Substitutions in a minibinder against a tyrosine-type recombinase/integrase

The target is a tyrosine-type recombinase/integrase from Alphaproteobacteria.

Target sequence: MARIPTPERLPVVLSTEEVALLLAHAPNLKYRAVLSIAYGCGLWVSEVAHLKVADIDSARMLIRVEQGKGRKDRYVMLAPDLLDLLRRWWKERRPQDWLFPGLHLIDF

Starting minibinder sequence: EDLIELLERILKNYEFKSSRERRDVEELLRIVKEMEEDDDDDDDDDEKEEKRMKGMFRLLFIVRENERAARAAADDDD

The two are predicted to dock like this:
Amino acid sequence: MARIPTPERLPVVLSTEEVALLLAHAPNLKYRAVLSIAYGCGLWVSEVAHLKVADIDSARMLIRVEQGKGRKDRYVMLAPDLLDLLRRWWKERRPQDWLFPGLHLIDF
Amino acid sequence: EDLIELLERILKNYEFKSSRERRDVEELLRIVKEMEEDDDDDDDDDEKEEKRMKGMFRLLFIVRENERAARAAADDDD
Repeated sequence: MARIPTPERLPVVLSTEEVALLLAHAPNLKYRAVLSIAYGCGLWVSEVAHLKVADIDSARMLIRVEQGKGRKDRYVMLAPDLLDLLRRWWKERRPQDWLFPGLHLIDF
Repeated sequence: EDLIELLERILKNYEFKSSRERRDVEELLRIVKEMEEDDDDDDDDDEKEEKRMKGMFRLLFIVRENERAARAAADDDD
């Protein structure tokens, strides 16, 4: 005789602390920055992988997302906490062109 | 609480909008558990890190889209 449970379940919506836990489990500073941009700015991983250093506009607090193929660029807000994280990444790797070198080569 | 405990709690206590979303989280849990069991040899660490990063990205995207949907539904109720 099968009993159908009445589950007390919610859509997957995580607290700020739970999201922070996920981001803290990134394997390194590079991936923590990548995941933080993807979540905080609502970008696809392929969009993050194609960001360049020049796309980070700290004066206007914006990130430019190039659409390519003749489409107009789109801009997303750059939160101060995210900029701090990106500056930590810059100090570690000093990227010159791609913001996250090598990330664009990964097949997502 | 560590990542394995969080993922297990999500799978136990939350309802996904699709079976695909549940499978994505189940796959991430499997990958994370395998990485902890295979910690003896780090020869393929870049590939393992890449798989974990992909899984974490998918989960965060699910969470973000659910947050957007929940906020939109609340606005309609007003």

All structures and outcomes here are computed rather than measured, with each effect drawn from comparing predicted interfaces.

The first variant changes the binder by R52A, and the predicted verdict is stabilizing for binding. In the binder's third helix, R52 only grazes target H25 and P27, and alanine keeps a faint contact with P27. Elsewhere, binder L3 takes over from L6 against target L22, and binder R64 meets target G42. Removing a long, charged side chain that contributes little may let the helices settle better. R52A is carried forward in the running best.

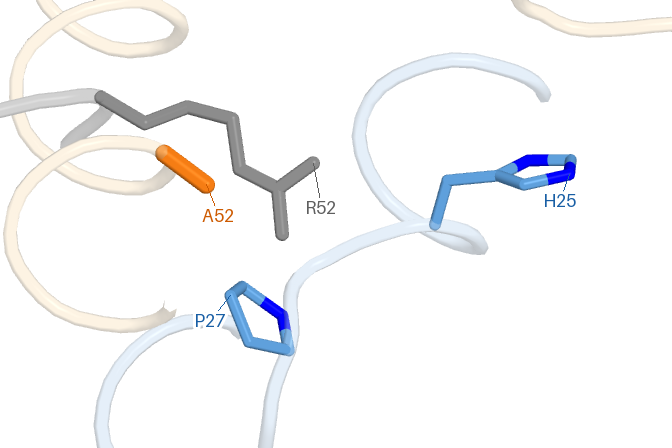
R52A beside target H25 and P27, with the old side chain in gray, the new one in orange and target residues in blue. The close-ups each come from a single predicted structure, whose polar contacts are dashed; only those that persist from model to model count as bonds in the text.

Introduced into this binder, L6Y is a large setback for predicted binding. L6, in the binder's first helix, lies against target E18 and L21. With tyrosine there, the binder cannot be placed reliably on the target, so its new contacts are unknown. The ring is plausibly too large for the space that leucine fills.

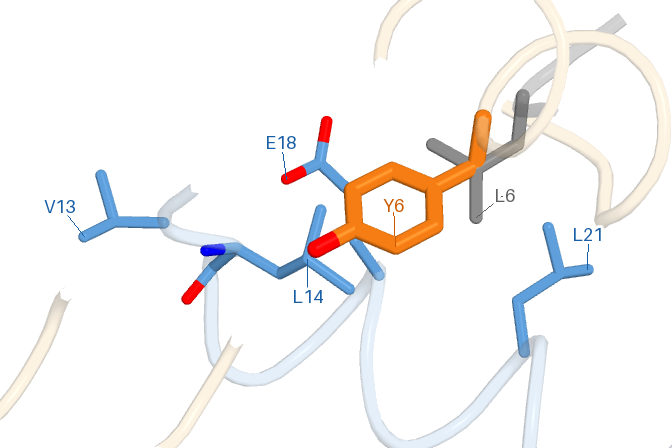
L6Y laid onto the earlier design's pose, with target V13, L14, E18 and L21.

The predicted change in binding for R64E is a decrease. From the third helix, binder R64 touches target Y39 and G42 and hydrogen-bonds to the backbone of A38 and G42. Glutamate keeps only the Y39 contact, although binder I62 now reaches target V12. A likely difficulty is the negative charge, which would sit poorly near backbone carbonyl oxygens.

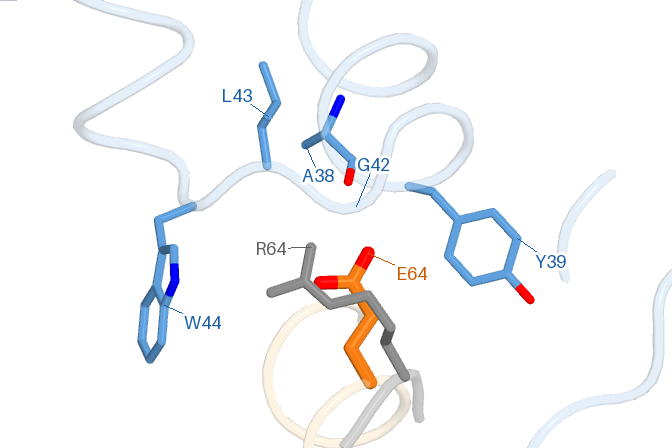
R64E with target A38, Y39, G42, L43 and W44.

For the variant E50Q, the computed verdict is neutral for binding. Binder E50, in the third helix, rests against I106 in a target loop, and glutamine does the same. The side chains have nearly the same shape, so this contact seems not to need the charge. The running best keeps E50.

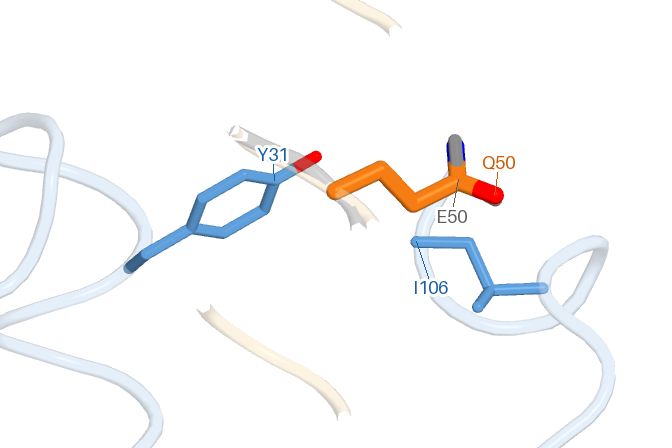
E50Q near target Y31 and I106.

Placed in the running best, L60I is a predicted setback for binding. Leucine and isoleucine both contact target L22, L35 and Y39 from the third helix. Binder M53 and F57 even gain contact with target V34, and binder I62 with target V12, so the contacts do not explain the loss. Isoleucine branches closer to the backbone, which may suit the helix or this hydrophobic patch less well.

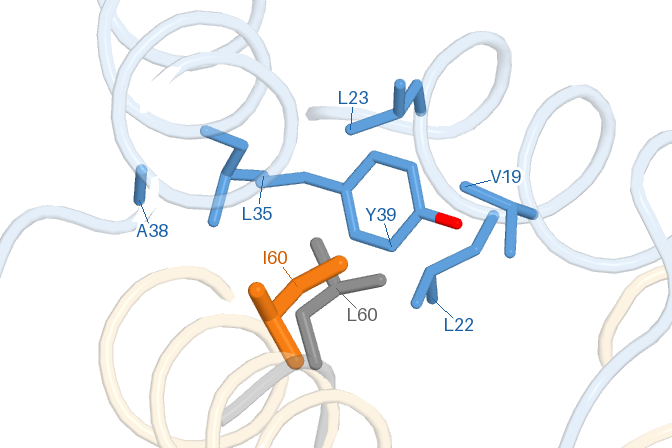
L60I among target V19, L22, L23, L35, A38 and Y39.

With R64T, modelled binding shows essentially no change. Threonine gives up the arginine's hydrogen bonds to the target backbone and only brushes target Y39, while binder I62 again meets target V12. Those bonds therefore look dispensable, which suggests that glutamate's penalty comes from its charge more than from the loss of arginine. R64 stays in the running best.

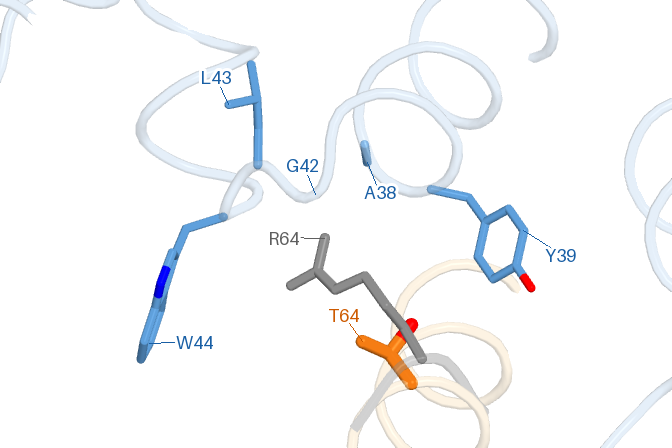
R64T with target A38, Y39, G42, L43 and W44.

The next variant carries R9Y on the binder and is predicted to destabilize binding. This first-helix arginine forms a salt bridge with target E18, whereas tyrosine finds no lasting partner. New contacts from binder D2 to target L21 and from binder F57 to target V34 do not compensate, nor does binder E1 parting from the like-charged target E18. The lost salt bridge is the probable cost.

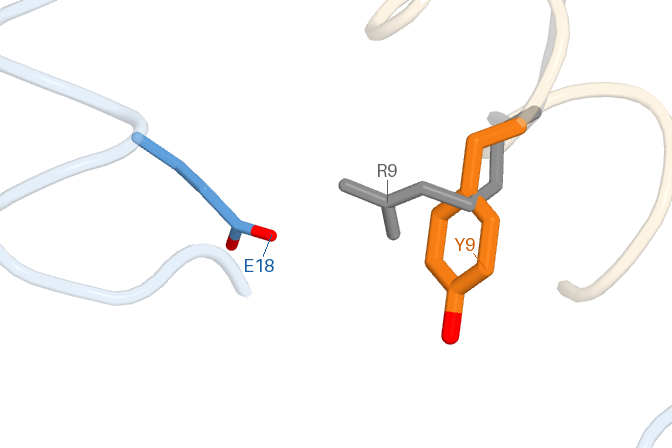
Binder R9Y beside target E18.

In this binder, E49D is a neutral change for predicted binding. Binder E49, in the third helix, touches target P27 and Y31 and hydrogen-bonds to N28. The shorter aspartate reaches only P27. The hydrogen bond apparently adds little, as is common where water can satisfy the same polar groups. The substitution is not kept.

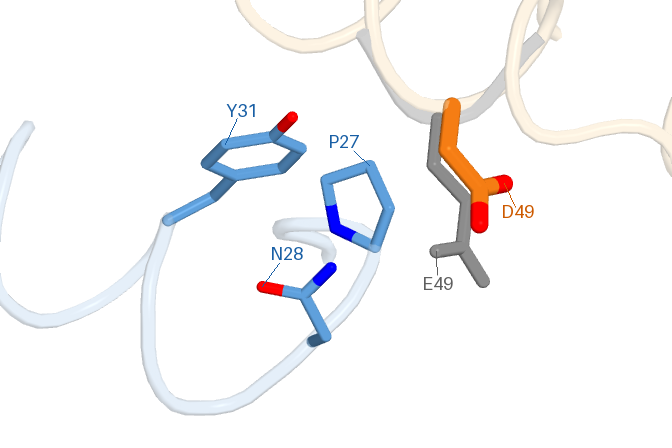
E49D near target P27, N28 and Y31.

For L6F, the computed change in binding is a large decrease. Leucine contacts target E18 and L21, while phenylalanine keeps E18 and trades L21 for L14 and L22. Binder F57 gains target V34, but binder L3 loses target L22 and binder I10 loses target V12. The ring seems to make room for itself at the expense of its first-helix neighbours, consistent with the tyrosine result.

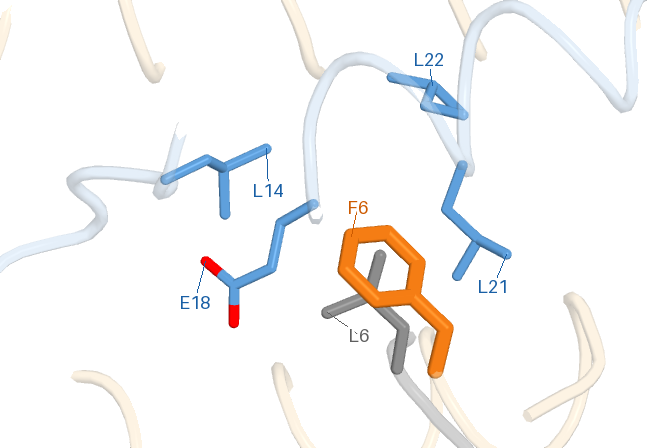
L6F among target L14, E18, L21 and L22.

The verdict on the variant Y14P is destabilizing for modelled binding. Binder Y14, in the loop after the first helix, lies along target L10, P11 and V12. Proline holds no steady contact there, and easing the repulsion between binder E1 and target E18 does not offset this. The substitution probably costs a broad contact surface, and proline's restricted backbone may also reshape the loop.

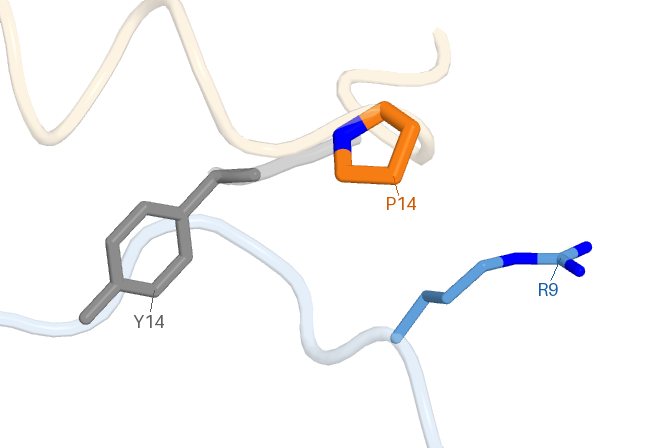
Y14P near target R9, with the old binder laid onto the new pose.

Introduced into the running best, E50V is expected to be neutral for binding. Valine retains target I106 and adds Y31, while binder N66 loses its packing against target V12. These shifts may cancel, or, as glutamine also suggests, position 50 may simply be tolerant. The running best is unchanged.

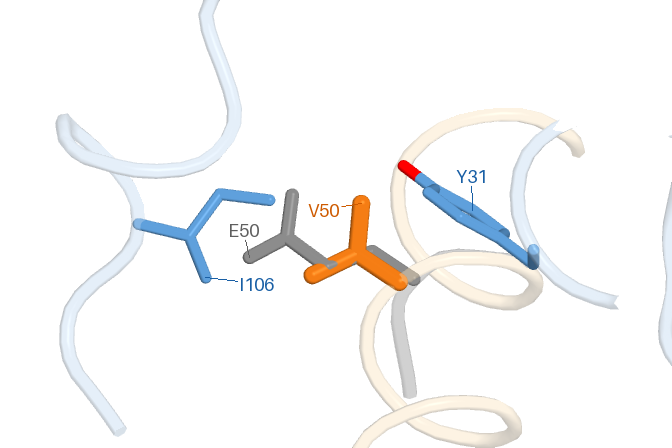
E50V near target Y31 and I106.

Predicted binding shows no real change for E49A. Like aspartate, alanine keeps target P27 and gives up both the Y31 contact and the hydrogen bond to N28. Since it also removes the charge, we can infer that neither length nor acidity matters much here. E49 is retained.

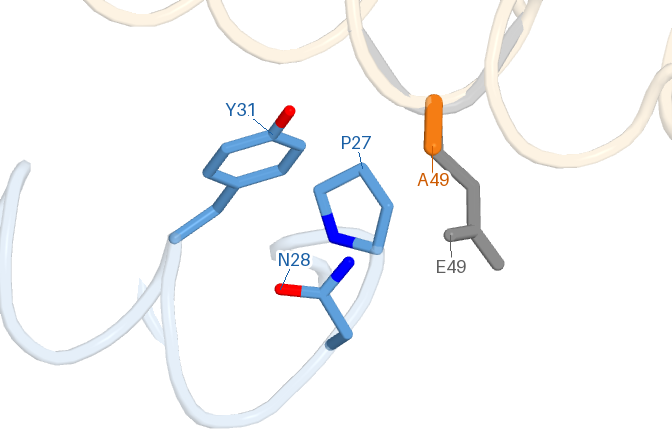
E49A near target P27, N28 and Y31.

The variant with L3N comes out as destabilizing for predicted binding. Binder L3, at the start of the first helix, leans on target L22 and H25, and asparagine touches the same residues. The contacts alone thus give no explanation, but a polar amide is presumably a poorer partner for target L22 than a hydrocarbon side chain of similar size.

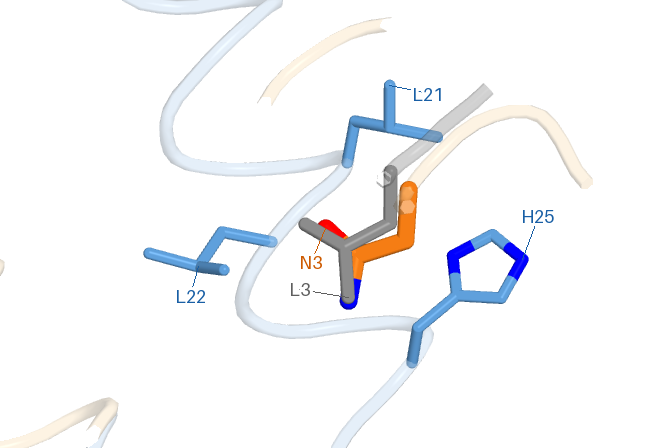
L3N beside target L21, L22 and H25.

Made in this binder, E36K is a neutral change for computed binding. Binder E36 sits in the second helix and only skims target H25, and lysine makes no persistent contact. The position is probably too peripheral for a charge reversal to matter, and the substitution is not carried forward.

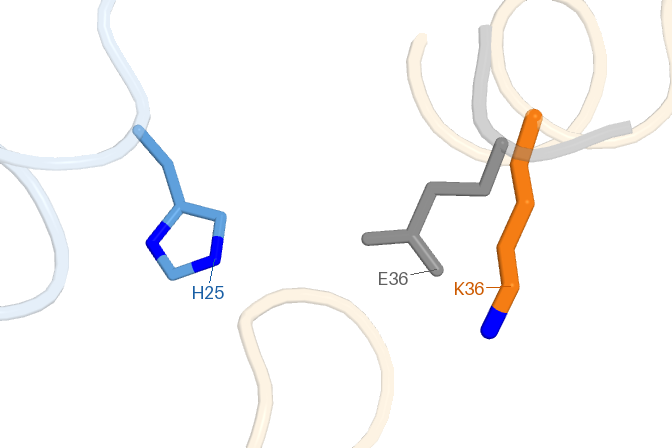
E36K with target H25.

The predicted change in binding for F57Y is an increase. From the third helix, binder F57 nestles against target L35, A38 and V45. Tyrosine keeps A38 and V45, exchanges L35 for F108, and hydrogen-bonds to the backbone of V45. The gain likely arises because the ring still fills a hydrophobic site while its new hydroxyl finds a polar partner. The running best now carries R52A and F57Y.

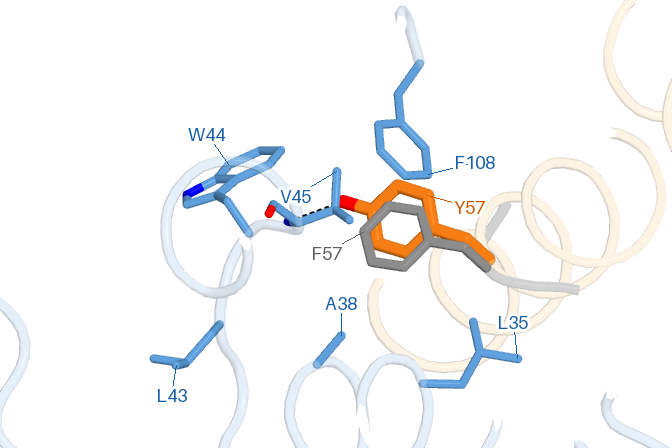
F57Y among target L35, A38, L43, W44, V45 and F108.

For the variant F16Y, the modelled verdict is neutral for binding. Either ring at this binder loop position covers target V12, and the variant adds a hydrogen bond from binder Y14 to the backbone of target V13. Unlike the hydroxyl at position 57, this one finds no target partner, which may explain why it brings no gain. F16 stays.

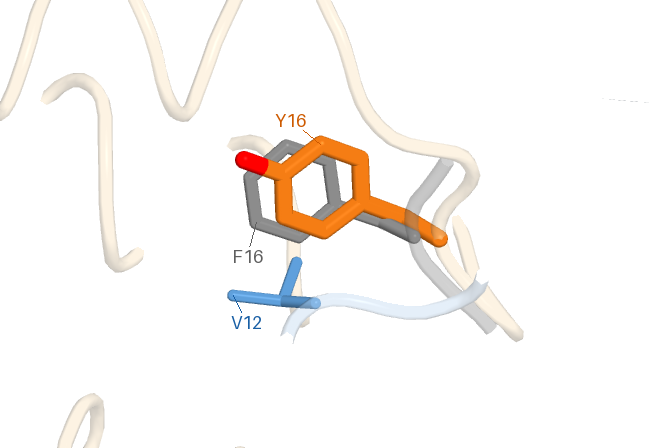
F16Y beside target V12.

Introduced again, now alongside Y57, L6Y is a large setback for predicted binding. Tyrosine keeps leucine's contacts with target E18 and L21, adds L14 and hydrogen-bonds to E18. Binder M53 also gains target V34, and binder E1 is no longer close to target E18. However, binder I10 loses target L14 and binder Y14 loses target L10. As with phenylalanine, the ring appears to unseat its neighbours, outweighing what it gains.

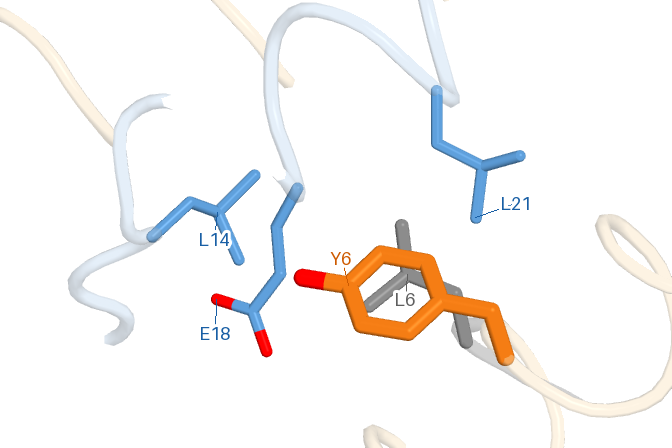
L6Y among target L14, E18 and L21.

With N66F, computed binding decreases. Binder N66, in the third helix, touches target P11 and V12 and hydrogen-bonds to the V12 backbone. Phenylalanine retains only P11. A small amide seems better matched to this target loop than a bulky ring that cannot make the hydrogen bond.

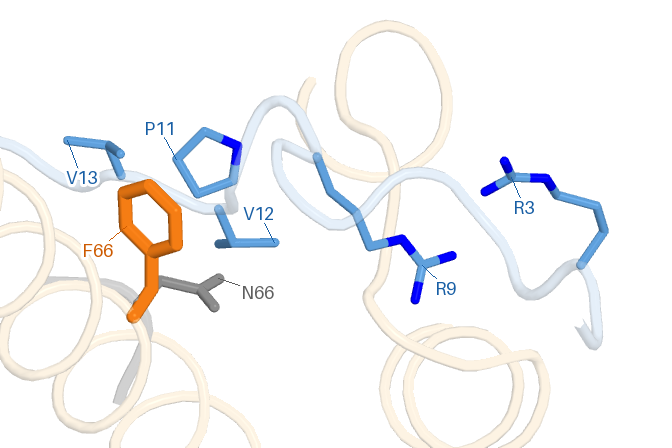
N66F with target R3, R9, P11, V12 and V13.

The variant F16I is predicted to destabilize binding. Phenylalanine reaches target V12, but isoleucine has no dependable contact with the target. Given that tyrosine is tolerated, this position probably needs the reach and flat face of an aromatic ring, and hydrophobicity alone is not enough.

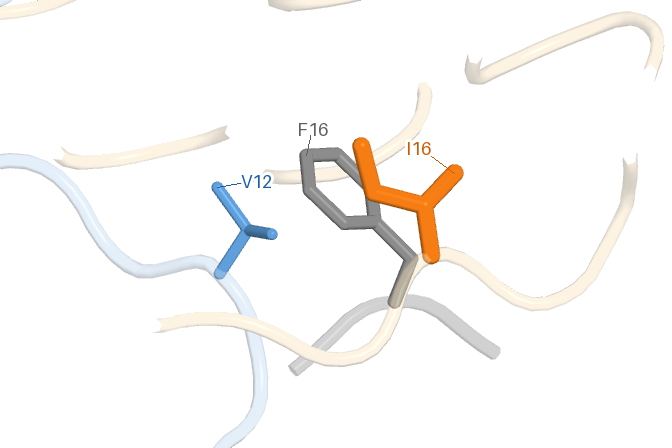
F16I beside target V12.

The best design overall carries R52A and F57Y. Its predicted binding is far better than that of the starting design, and its interface is modelled with confidence.

Final sequence: EDLIELLERILKNYEFKSSRERRDVEELLRIVKEMEEDDDDDDDDDEKEEKAMKGMYRLLFIVRENERAARAAADDDD

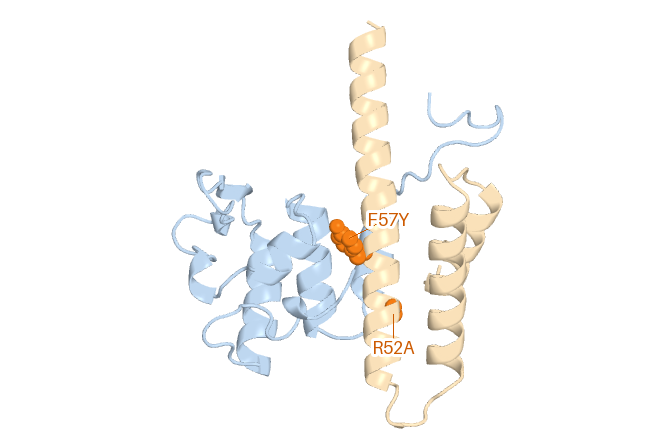
The whole final complex, with the target in pale blue, the binder in pale orange and the side chains changed by R52A and F57Y as orange spheres.

The predictions favor a binder whose third helix covers the target's hydrophobic surface around L22, L35, A38 and Y39, using M53, M56, L60 and an aromatic residue at position 57. Tyrosine is preferred to phenylalanine at 57, where it can bond to the backbone of target V45. Leucine is preferred to isoleucine at 60, and alanine to arginine at 52. Binder positions 36, 49 and 50 accept the substitutions tried, and position 64 accepts arginine or threonine.

In the binder's first helix, the predictions favor leucines at 3 and 6, near target L21 and L22, and an arginine at 9 to pair with target E18. The target loop around V12 is best served by aromatic rings at binder positions 14 and 16 and a hydrogen-bonding asparagine at 66. The predictions disfavor rings at binder positions 9 and 66, a polar amide at 3, proline at 14, isoleucine at 16 or 60, a negative charge at 64 and, most strongly, an aromatic ring at 6.